Side-chain swaps in a nanobody against a RelE/StbE toxin

The target is a bacterial type II toxin-antitoxin system mRNA interferase toxin of the RelE/StbE family.

Target sequence: MREVIITSSFKKDYKRLKRSARYNMDELQKVVEQLSISILPLAQKYRDHSLTGNLNYCRECHIRPDWLFIYRLDENDLVLVRTGSHSDLSNLQNG

Starting nanobody, numbered sequentially along the chain: EVQLVESGGGLVQAGGSLRLSCVASGITISKRLMAWYRQPPGNERDWVATIGYTAANSADSVKGRFTVSRDNAKNTLYLQMNSLEPEDTATYYCWDFLDDIWGQGTLVTVSS

Here is the predicted structure of the unmutated complex.
Amino acid sequence: MREVIITSSFKKDYKRLKRSARYNMDELQKVVEQLSISILPLAQKYRDHSLTGNLNYCRECHIRPDWLFIYRLDENDLVLVRTGSHSDLSNLQNG
Amino acid sequence: EVQLVESGGGLVQAGGSLRLSCVASGITISKRLMAWYRQPPGNERDWVATIGYTAANSADSVKGRFTVSRDNAKNTLYLQMNSLEPEDTATYYCWDFLDDIWGQGTLVTVSS
Repeated sequence: MREVIITSSFKKDYKRLKRSARYNMDELQKVVEQLSISILPLAQKYRDHSLTGNLNYCRECHIRPDWLFIYRLDENDLVLVRTGSHSDLSNLQNG
Repeated sequence: EVQLVESGGGLVQAGGSLRLSCVASGITISKRLMAWYRQPPGNERDWVATIGYTAANSADSVKGRFTVSRDNAKNTLYLQMNSLEPEDTATYYCWDFLDDIWGQGTLVTVSS
């Protein structure tokens, strides 16, 4: 069971998505709750996987096919790193 | 406007019990991910307990002694604190994930 920690980058991403009206933010809350309270793994539809490079120690899942959620999972903490479309987050993955 | 207002803090002797309330306005809390945090004097804010739609959990330091719950009819989050110890002395805050809103806090002082 984990504490949820919101980074400043995630907070900016979140506000942008909430304002756009294209995103049902309850869907993101469900995944955050599962990662903070429930035992993994996430359902296969979320396509959850590890990241590398400058996002080492992070994982990525798909809330929807073009709605990414990047997080870090420690024994005691769930750190919310970024969220958005592939286009929104393109510079993070170098490629 | 979303607001969270904590209440129920006060002075209590060690071994005693206290129930904190967090009344929400501007949102309906019934399925929201919410948490209690505390800040002991001179220290950083520590996580206490989280409640979501399907489950709840608490920090190891308060395991078995503190219980988080909510009353949807009153739009209120609760923290039931039993077997209080002087180390539980802190200002207690409630937090809402979706809007990242904090209450102003309520002070709990546990005397030995």

All structures and outcomes here are computed predictions, and none has been tested by experiment.

What happens to binding of the target when the binder carries Y53Q in CDR2? Binding is predicted to deteriorate. Tyrosine and glutamine both hydrogen-bond to the target's E33 through the backbone, so the contacts do not explain the loss. The starting nanobody remains the best design so far.

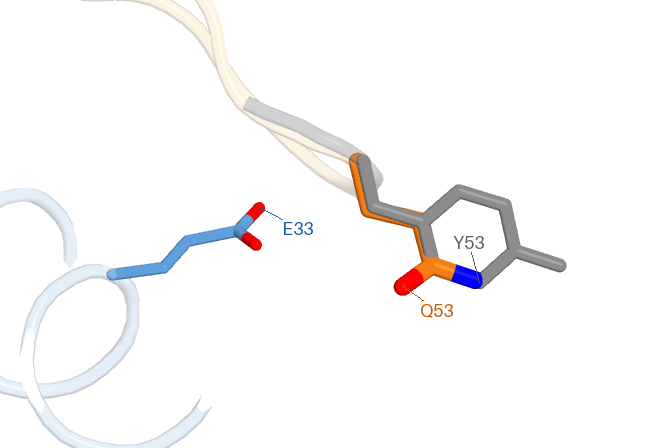
Y53Q is shown with target E33, the old side chain in gray, the new one in orange and the target residue in blue. Here and below, any dashes link polar atoms that lie close in one sampled model; the text goes by what most predictions agree on, which may be fewer bonds.

Is F97G, in CDR3, a good idea or a bad idea for binding? Neither, really: predicted binding holds about steady. The phenylalanine lies against the target's I6, Q29, V32 and L80, whereas glycine only grazes I6. The binder's K31 and L98 also lose backbone hydrogen bonds, and its L33 stops packing against target Q29. However, binder L98 now reaches target L28 and V32, and binder D99 leans on target Y14, which may compensate. The swap is not kept.

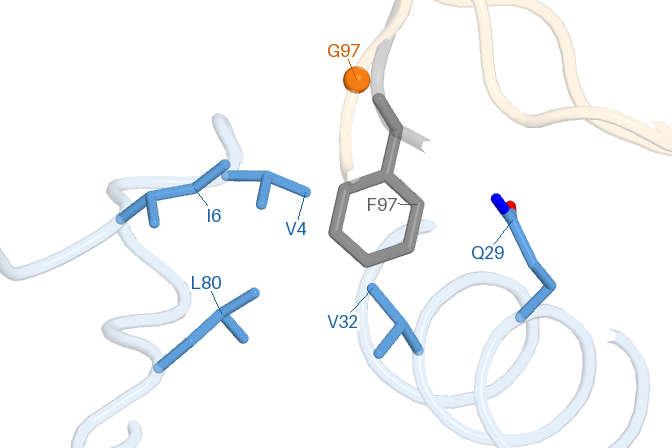
F97G is shown with target V4, I6, Q29, V32 and L80.

Is binding diminished in the G52E candidate? Yes, it is predicted to be greatly diminished. This CDR2 glycine just brushes the target's E33, and with glutamate in its place the binder has no reliable modelled position on the target. There may be too little room here for a long side chain.

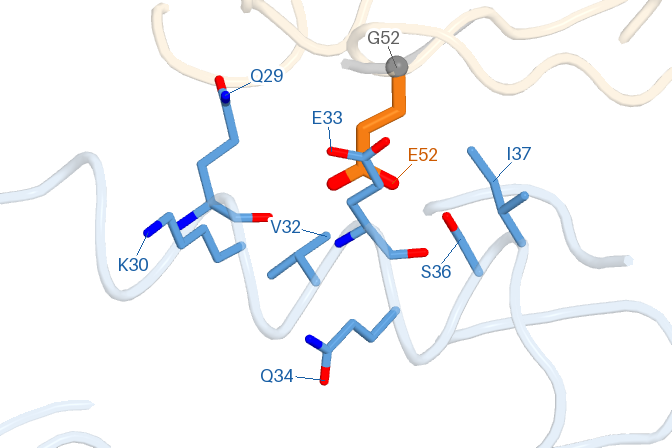
G52E is laid onto the earlier design's pose, near target residues including Q29, V32, E33 and I37.

Does Y53E bring about stronger binding than the best design so far? Yes, stronger binding is predicted. The backbone hydrogen bond to target E33 persists, and the binder's L33 gains contact with target V32. Since the similarly shaped glutamine does worse, the negative charge may be what helps, although no salt bridge appears. Y53E is carried forward.

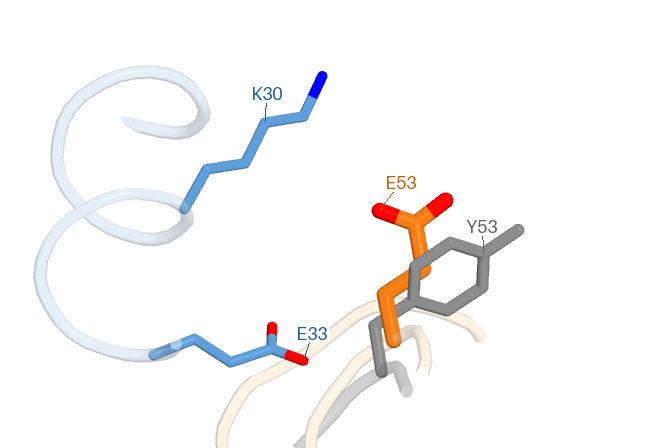
Y53E is shown with target K30 and E33.

How would you classify G52N: affinity-enhancing, affinity-reducing or neutral? Strongly affinity-reducing, by prediction. Glycine's light touch on target E33 gives way to a complex that cannot be placed with confidence. Asparagine is uncharged and shorter than glutamate, so charge alone seems unlikely to be the trouble at this position.

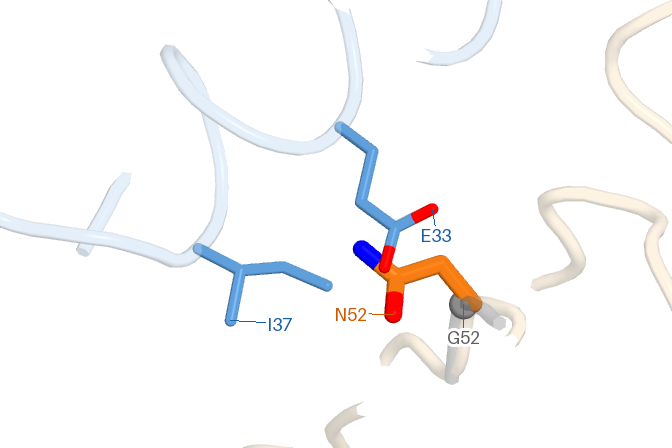
G52N is laid onto the earlier design's pose, beside target E33 and I37.

What becomes of binding with G52Y? It is expected to deteriorate sharply. Where glycine sits close to target E33, tyrosine again leaves no dependable binding arrangement. Acidic, neutral polar and aromatic replacements all fare badly, suggesting that CDR2 needs either glycine's small size or the backbone angles it allows.

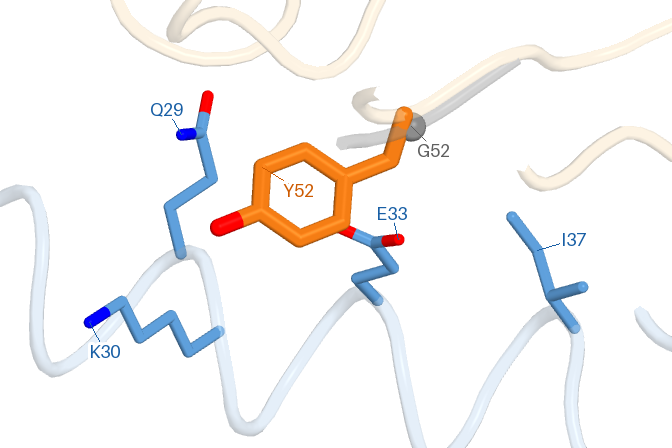
G52Y is laid onto the earlier design's pose, with target Q29, K30, E33 and I37.

How about D100L in CDR3, good idea or bad? A good idea, as predicted affinity rises. The aspartate forms a salt bridge with target K11, and leucine gives that up to rest against target Y14. An exposed salt bridge often earns little because water competes for both charges, so covering an aromatic ring with a nonpolar side chain may be worth more. D100L joins Y53E in the best design so far.

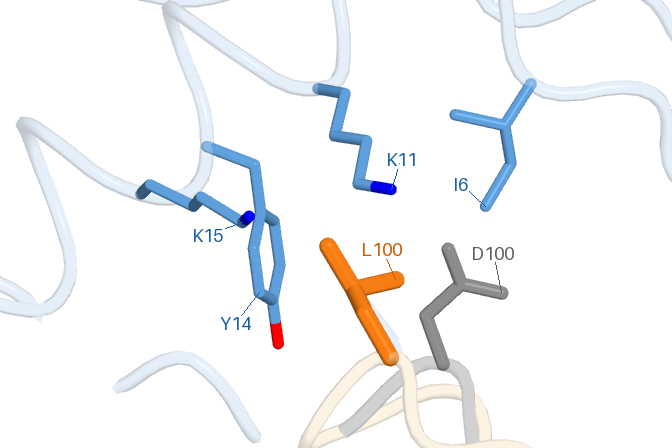
D100L is shown with target I6, K11, Y14 and K15.

Is binding diminished by E53D? No, it is essentially undiminished in the prediction. The shorter aspartate keeps both the negative charge and the backbone hydrogen bond to target E33. That fits the inference that charge matters more than reach at this position. With no clear gain, the binder keeps E53.

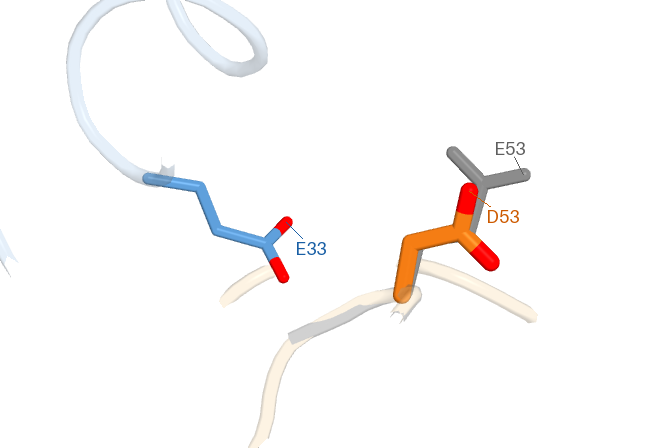
E53D is shown with target E33.

Does D99N, in CDR3, give stronger binding than the best design so far? No, computed binding weakens greatly. The aspartate's salt bridge to target K18 becomes a hydrogen bond from a neutral amide. The two side chains are nearly the same size, which points to the lost charge as the cause. This salt bridge appears far more valuable than the one given up at neighboring position 100, and D99 stays.

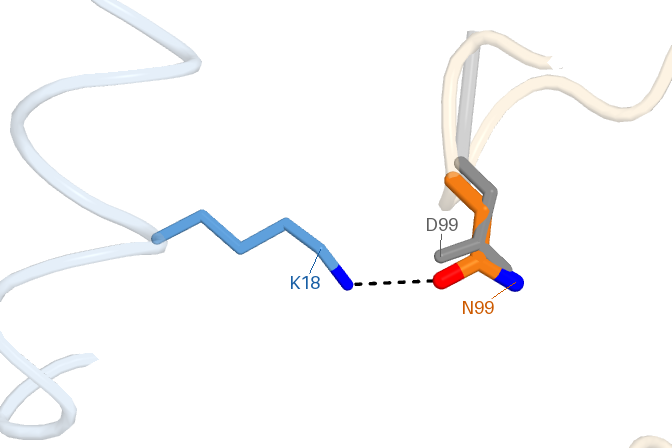
D99N is shown with target K18.

Would you call L33F, in CDR1, enhancing, reducing or neutral? About neutral for predicted affinity. Leucine nestles against target Q29, V32 and E33 and makes a backbone hydrogen bond to Q29. Phenylalanine preserves all of this and extends to target V4. The site seems to accept a larger nonpolar group without rewarding it, so leucine is retained.

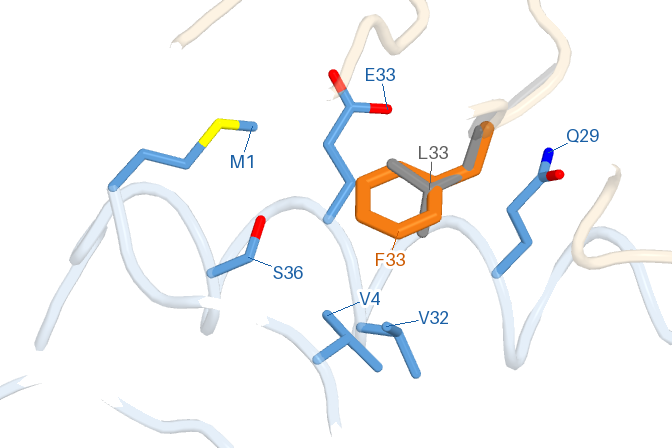
L33F is shown with target M1, V4, Q29, V32, E33 and S36.

What happens when CDR3 carries L98I? Binding is predicted to stay roughly level. In the best design so far, the leucine makes backbone hydrogen bonds to target Y14 and K18 and lies against M25, D26 and Q29. Isoleucine, which branches closer to the backbone, loses the K18 bond and the D26 contact but holds the rest. Similar nonpolar bulk appears sufficient, though the swap is not adopted.

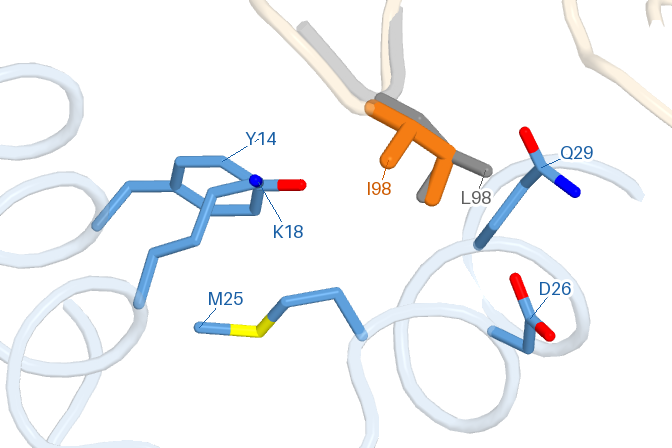
L98I is shown with target Y14, K18, M25, D26 and Q29.

Is W95F a good idea or a bad one? A bad one, with a steep drop in predicted binding. This CDR3 tryptophan rests on the target's I6, in a strand, and the phenylalanine candidate cannot be confidently positioned at all. Being aromatic is apparently not enough. The larger ring may be needed to reach I6 or to support the shape of the binder's loop.

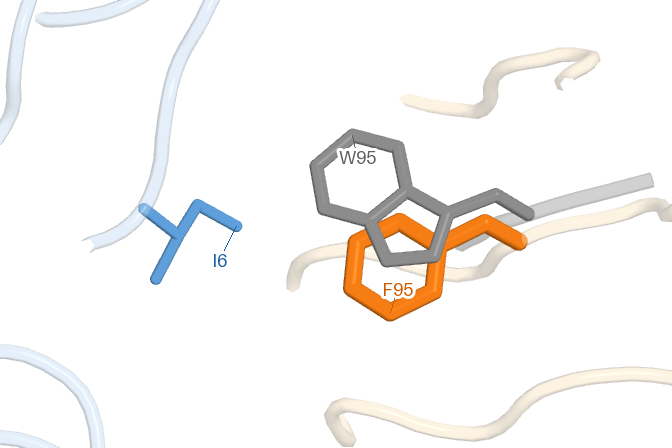
W95F is shown with target I6.

Does the T54N candidate show diminished binding? No, modelled binding is about the same. This CDR2 threonine hydrogen-bonds to target E33 through both backbone and side chain. Asparagine keeps only the backbone bond, while the binder's framework residue W47 picks up contact with target M1. Either the side-chain bond contributes little or the new contact offsets its loss. T54 remains.

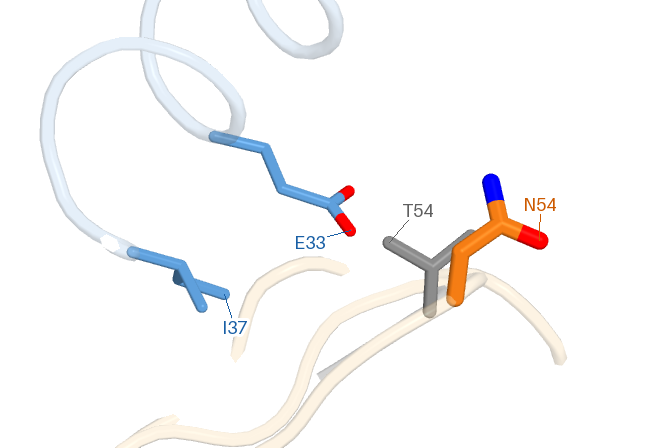
T54N is shown with target E33 and I37.

Does R32Y, in CDR1, strengthen binding over the best design so far? No, much weaker binding is predicted. Arginine only skims target Q29, and tyrosine makes similarly faint contact with D26 and Q29. Elsewhere, binder L100 gains packing against target K11, and binder L98 loses its packing against Q29. These modest shifts do not readily account for so large a decline.

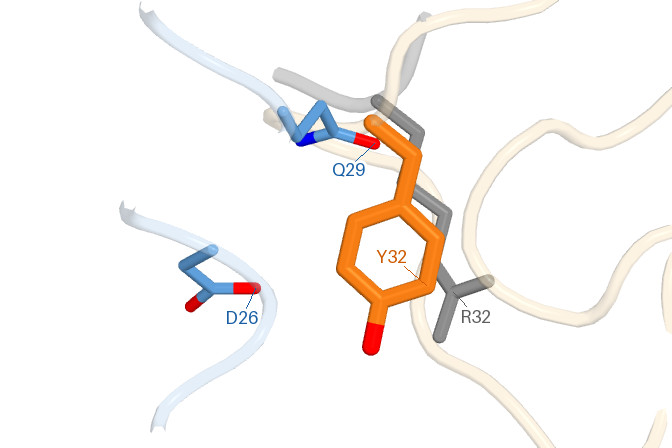
R32Y is shown with target D26 and Q29.

Where does R32S belong, among enhancing, reducing or neutral swaps? It is predicted to be strongly affinity-reducing. Serine, like arginine, hardly meets target Q29, and binder T54 loses its side-chain hydrogen bond to target E33, a loss tolerated in T54N. Because both a large and a small replacement do badly, arginine may contribute through its charge or by organizing the binder's loops. R32 stays.

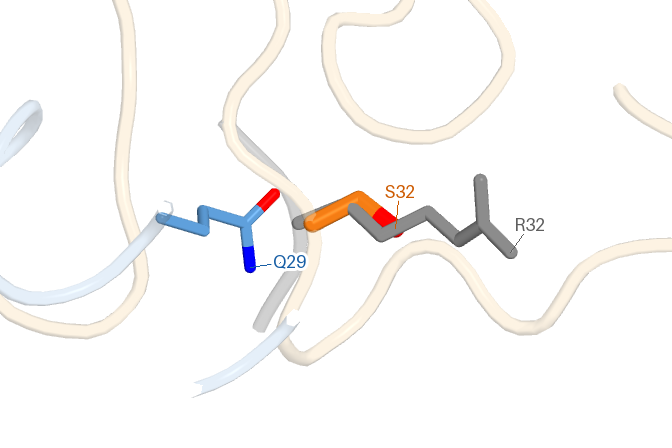
R32S is shown with target Q29.

What happens to binding with L98W? It deteriorates markedly in the prediction. Tryptophan keeps the backbone hydrogen bonds to target Y14 and K18 and the contacts with M25 and D26, but leans on K18 in place of Q29. The binder's Y37, W47 and W95 gain packing against target E3, M1 and V4, respectively, while its T54 loses the side-chain bond to E33. Since isoleucine is tolerated, the bulky ring may be nudging the binder into a poorer fit despite the added contacts.

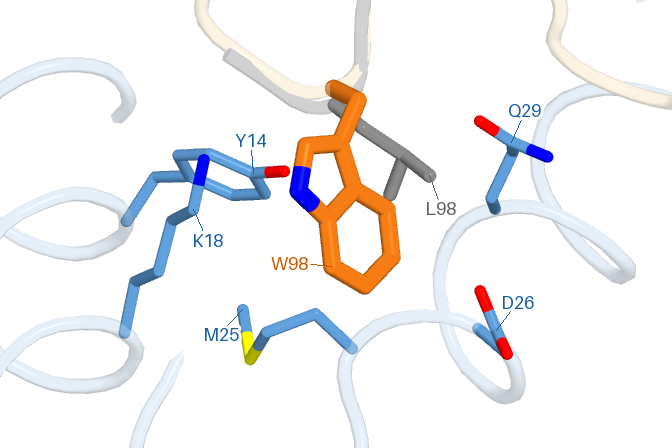
L98W is shown with target Y14, K18, M25, D26 and Q29.

And N57G in CDR2, good idea or bad? A very good idea: predicted affinity rises substantially. Asparagine presses against M1 at the target's N-terminus, whereas glycine scarcely reaches it. No new contact explains the gain. Removing the side chain may relieve crowding, or glycine may let the backbone settle more comfortably. N57G is carried forward with Y53E and D100L.

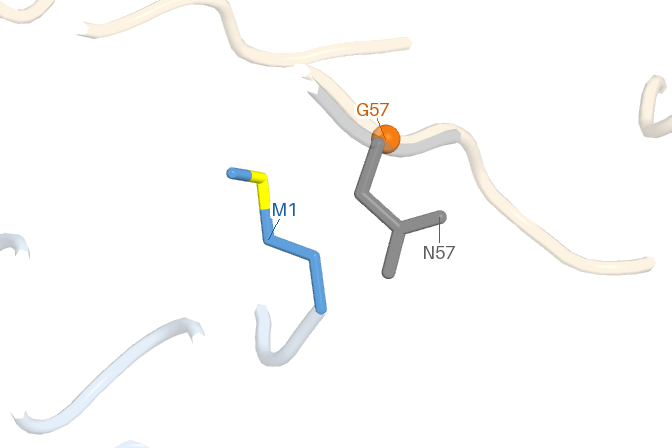
N57G is shown with target M1.

Is binding diminished when CDR1 carries K31G? No, it is expected to be about unchanged. In the best design so far, the lysine has only glancing contact with target Q29, and the same is true of glycine. Its side chain seems to add little, unlike that of its neighbor R32. The swap is not kept.

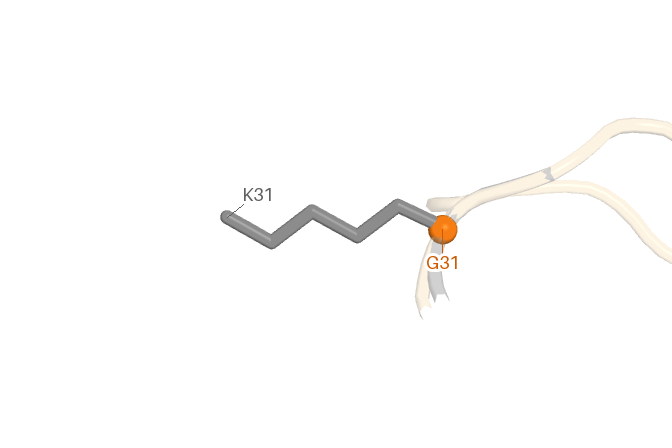
K31G is shown with no target residue close enough to be drawn.

The best design overall carries Y53E, N57G and D100L. It is predicted to bind far better than the starting nanobody, and its interface is modelled with confidence.

Final sequence: EVQLVESGGGLVQAGGSLRLSCVASGITISKRLMAWYRQPPGNERDWVATIGETAAGSADSVKGRFTVSRDNAKNTLYLQMNSLEPEDTATYYCWDFLDLIWGQGTLVTVSS

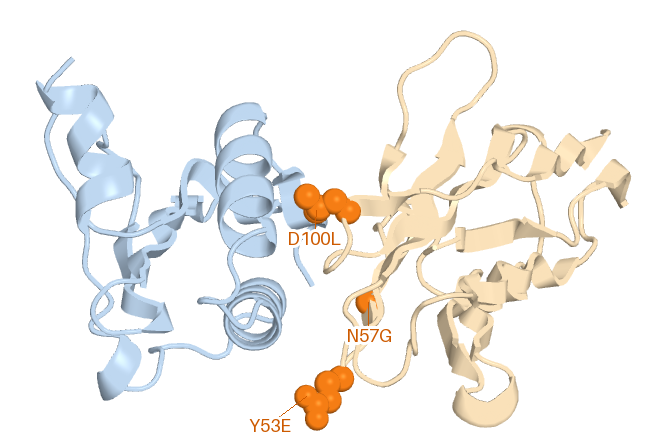
The whole final complex is shown with the target in pale blue, the binder in pale orange and the side chains that differ from the start as orange spheres.

So what does this target want from a binder? In CDR3, the predictions favor nonpolar side chains around a well-placed negative charge. That means tryptophan at 95 against target I6, leucine or isoleucine at 98 against target M25 and Q29, aspartate at 99 paired with target K18, and leucine at 100 on target Y14. Binder F97 covers the patch around target I6, V32 and L80, although glycine there is tolerated in the starting design.

Along the target helix bearing Q29 and E33, binder positions 33, 53 and 54 supply backbone hydrogen bonds. The predictions accept leucine or phenylalanine at 33 and threonine or asparagine at 54, and they prefer an acidic residue at 53. They also favor glycine at 52 and 57 and arginine at 32, even though these residues make little direct contact.

The changes to avoid, on these predictions, are adding a side chain at 52, putting glutamine at 53, replacing R32, shrinking W95, neutralizing D99 and enlarging L98 to tryptophan. Extra contact does not by itself improve predicted binding, and a residue that hardly meets the target can still matter a great deal.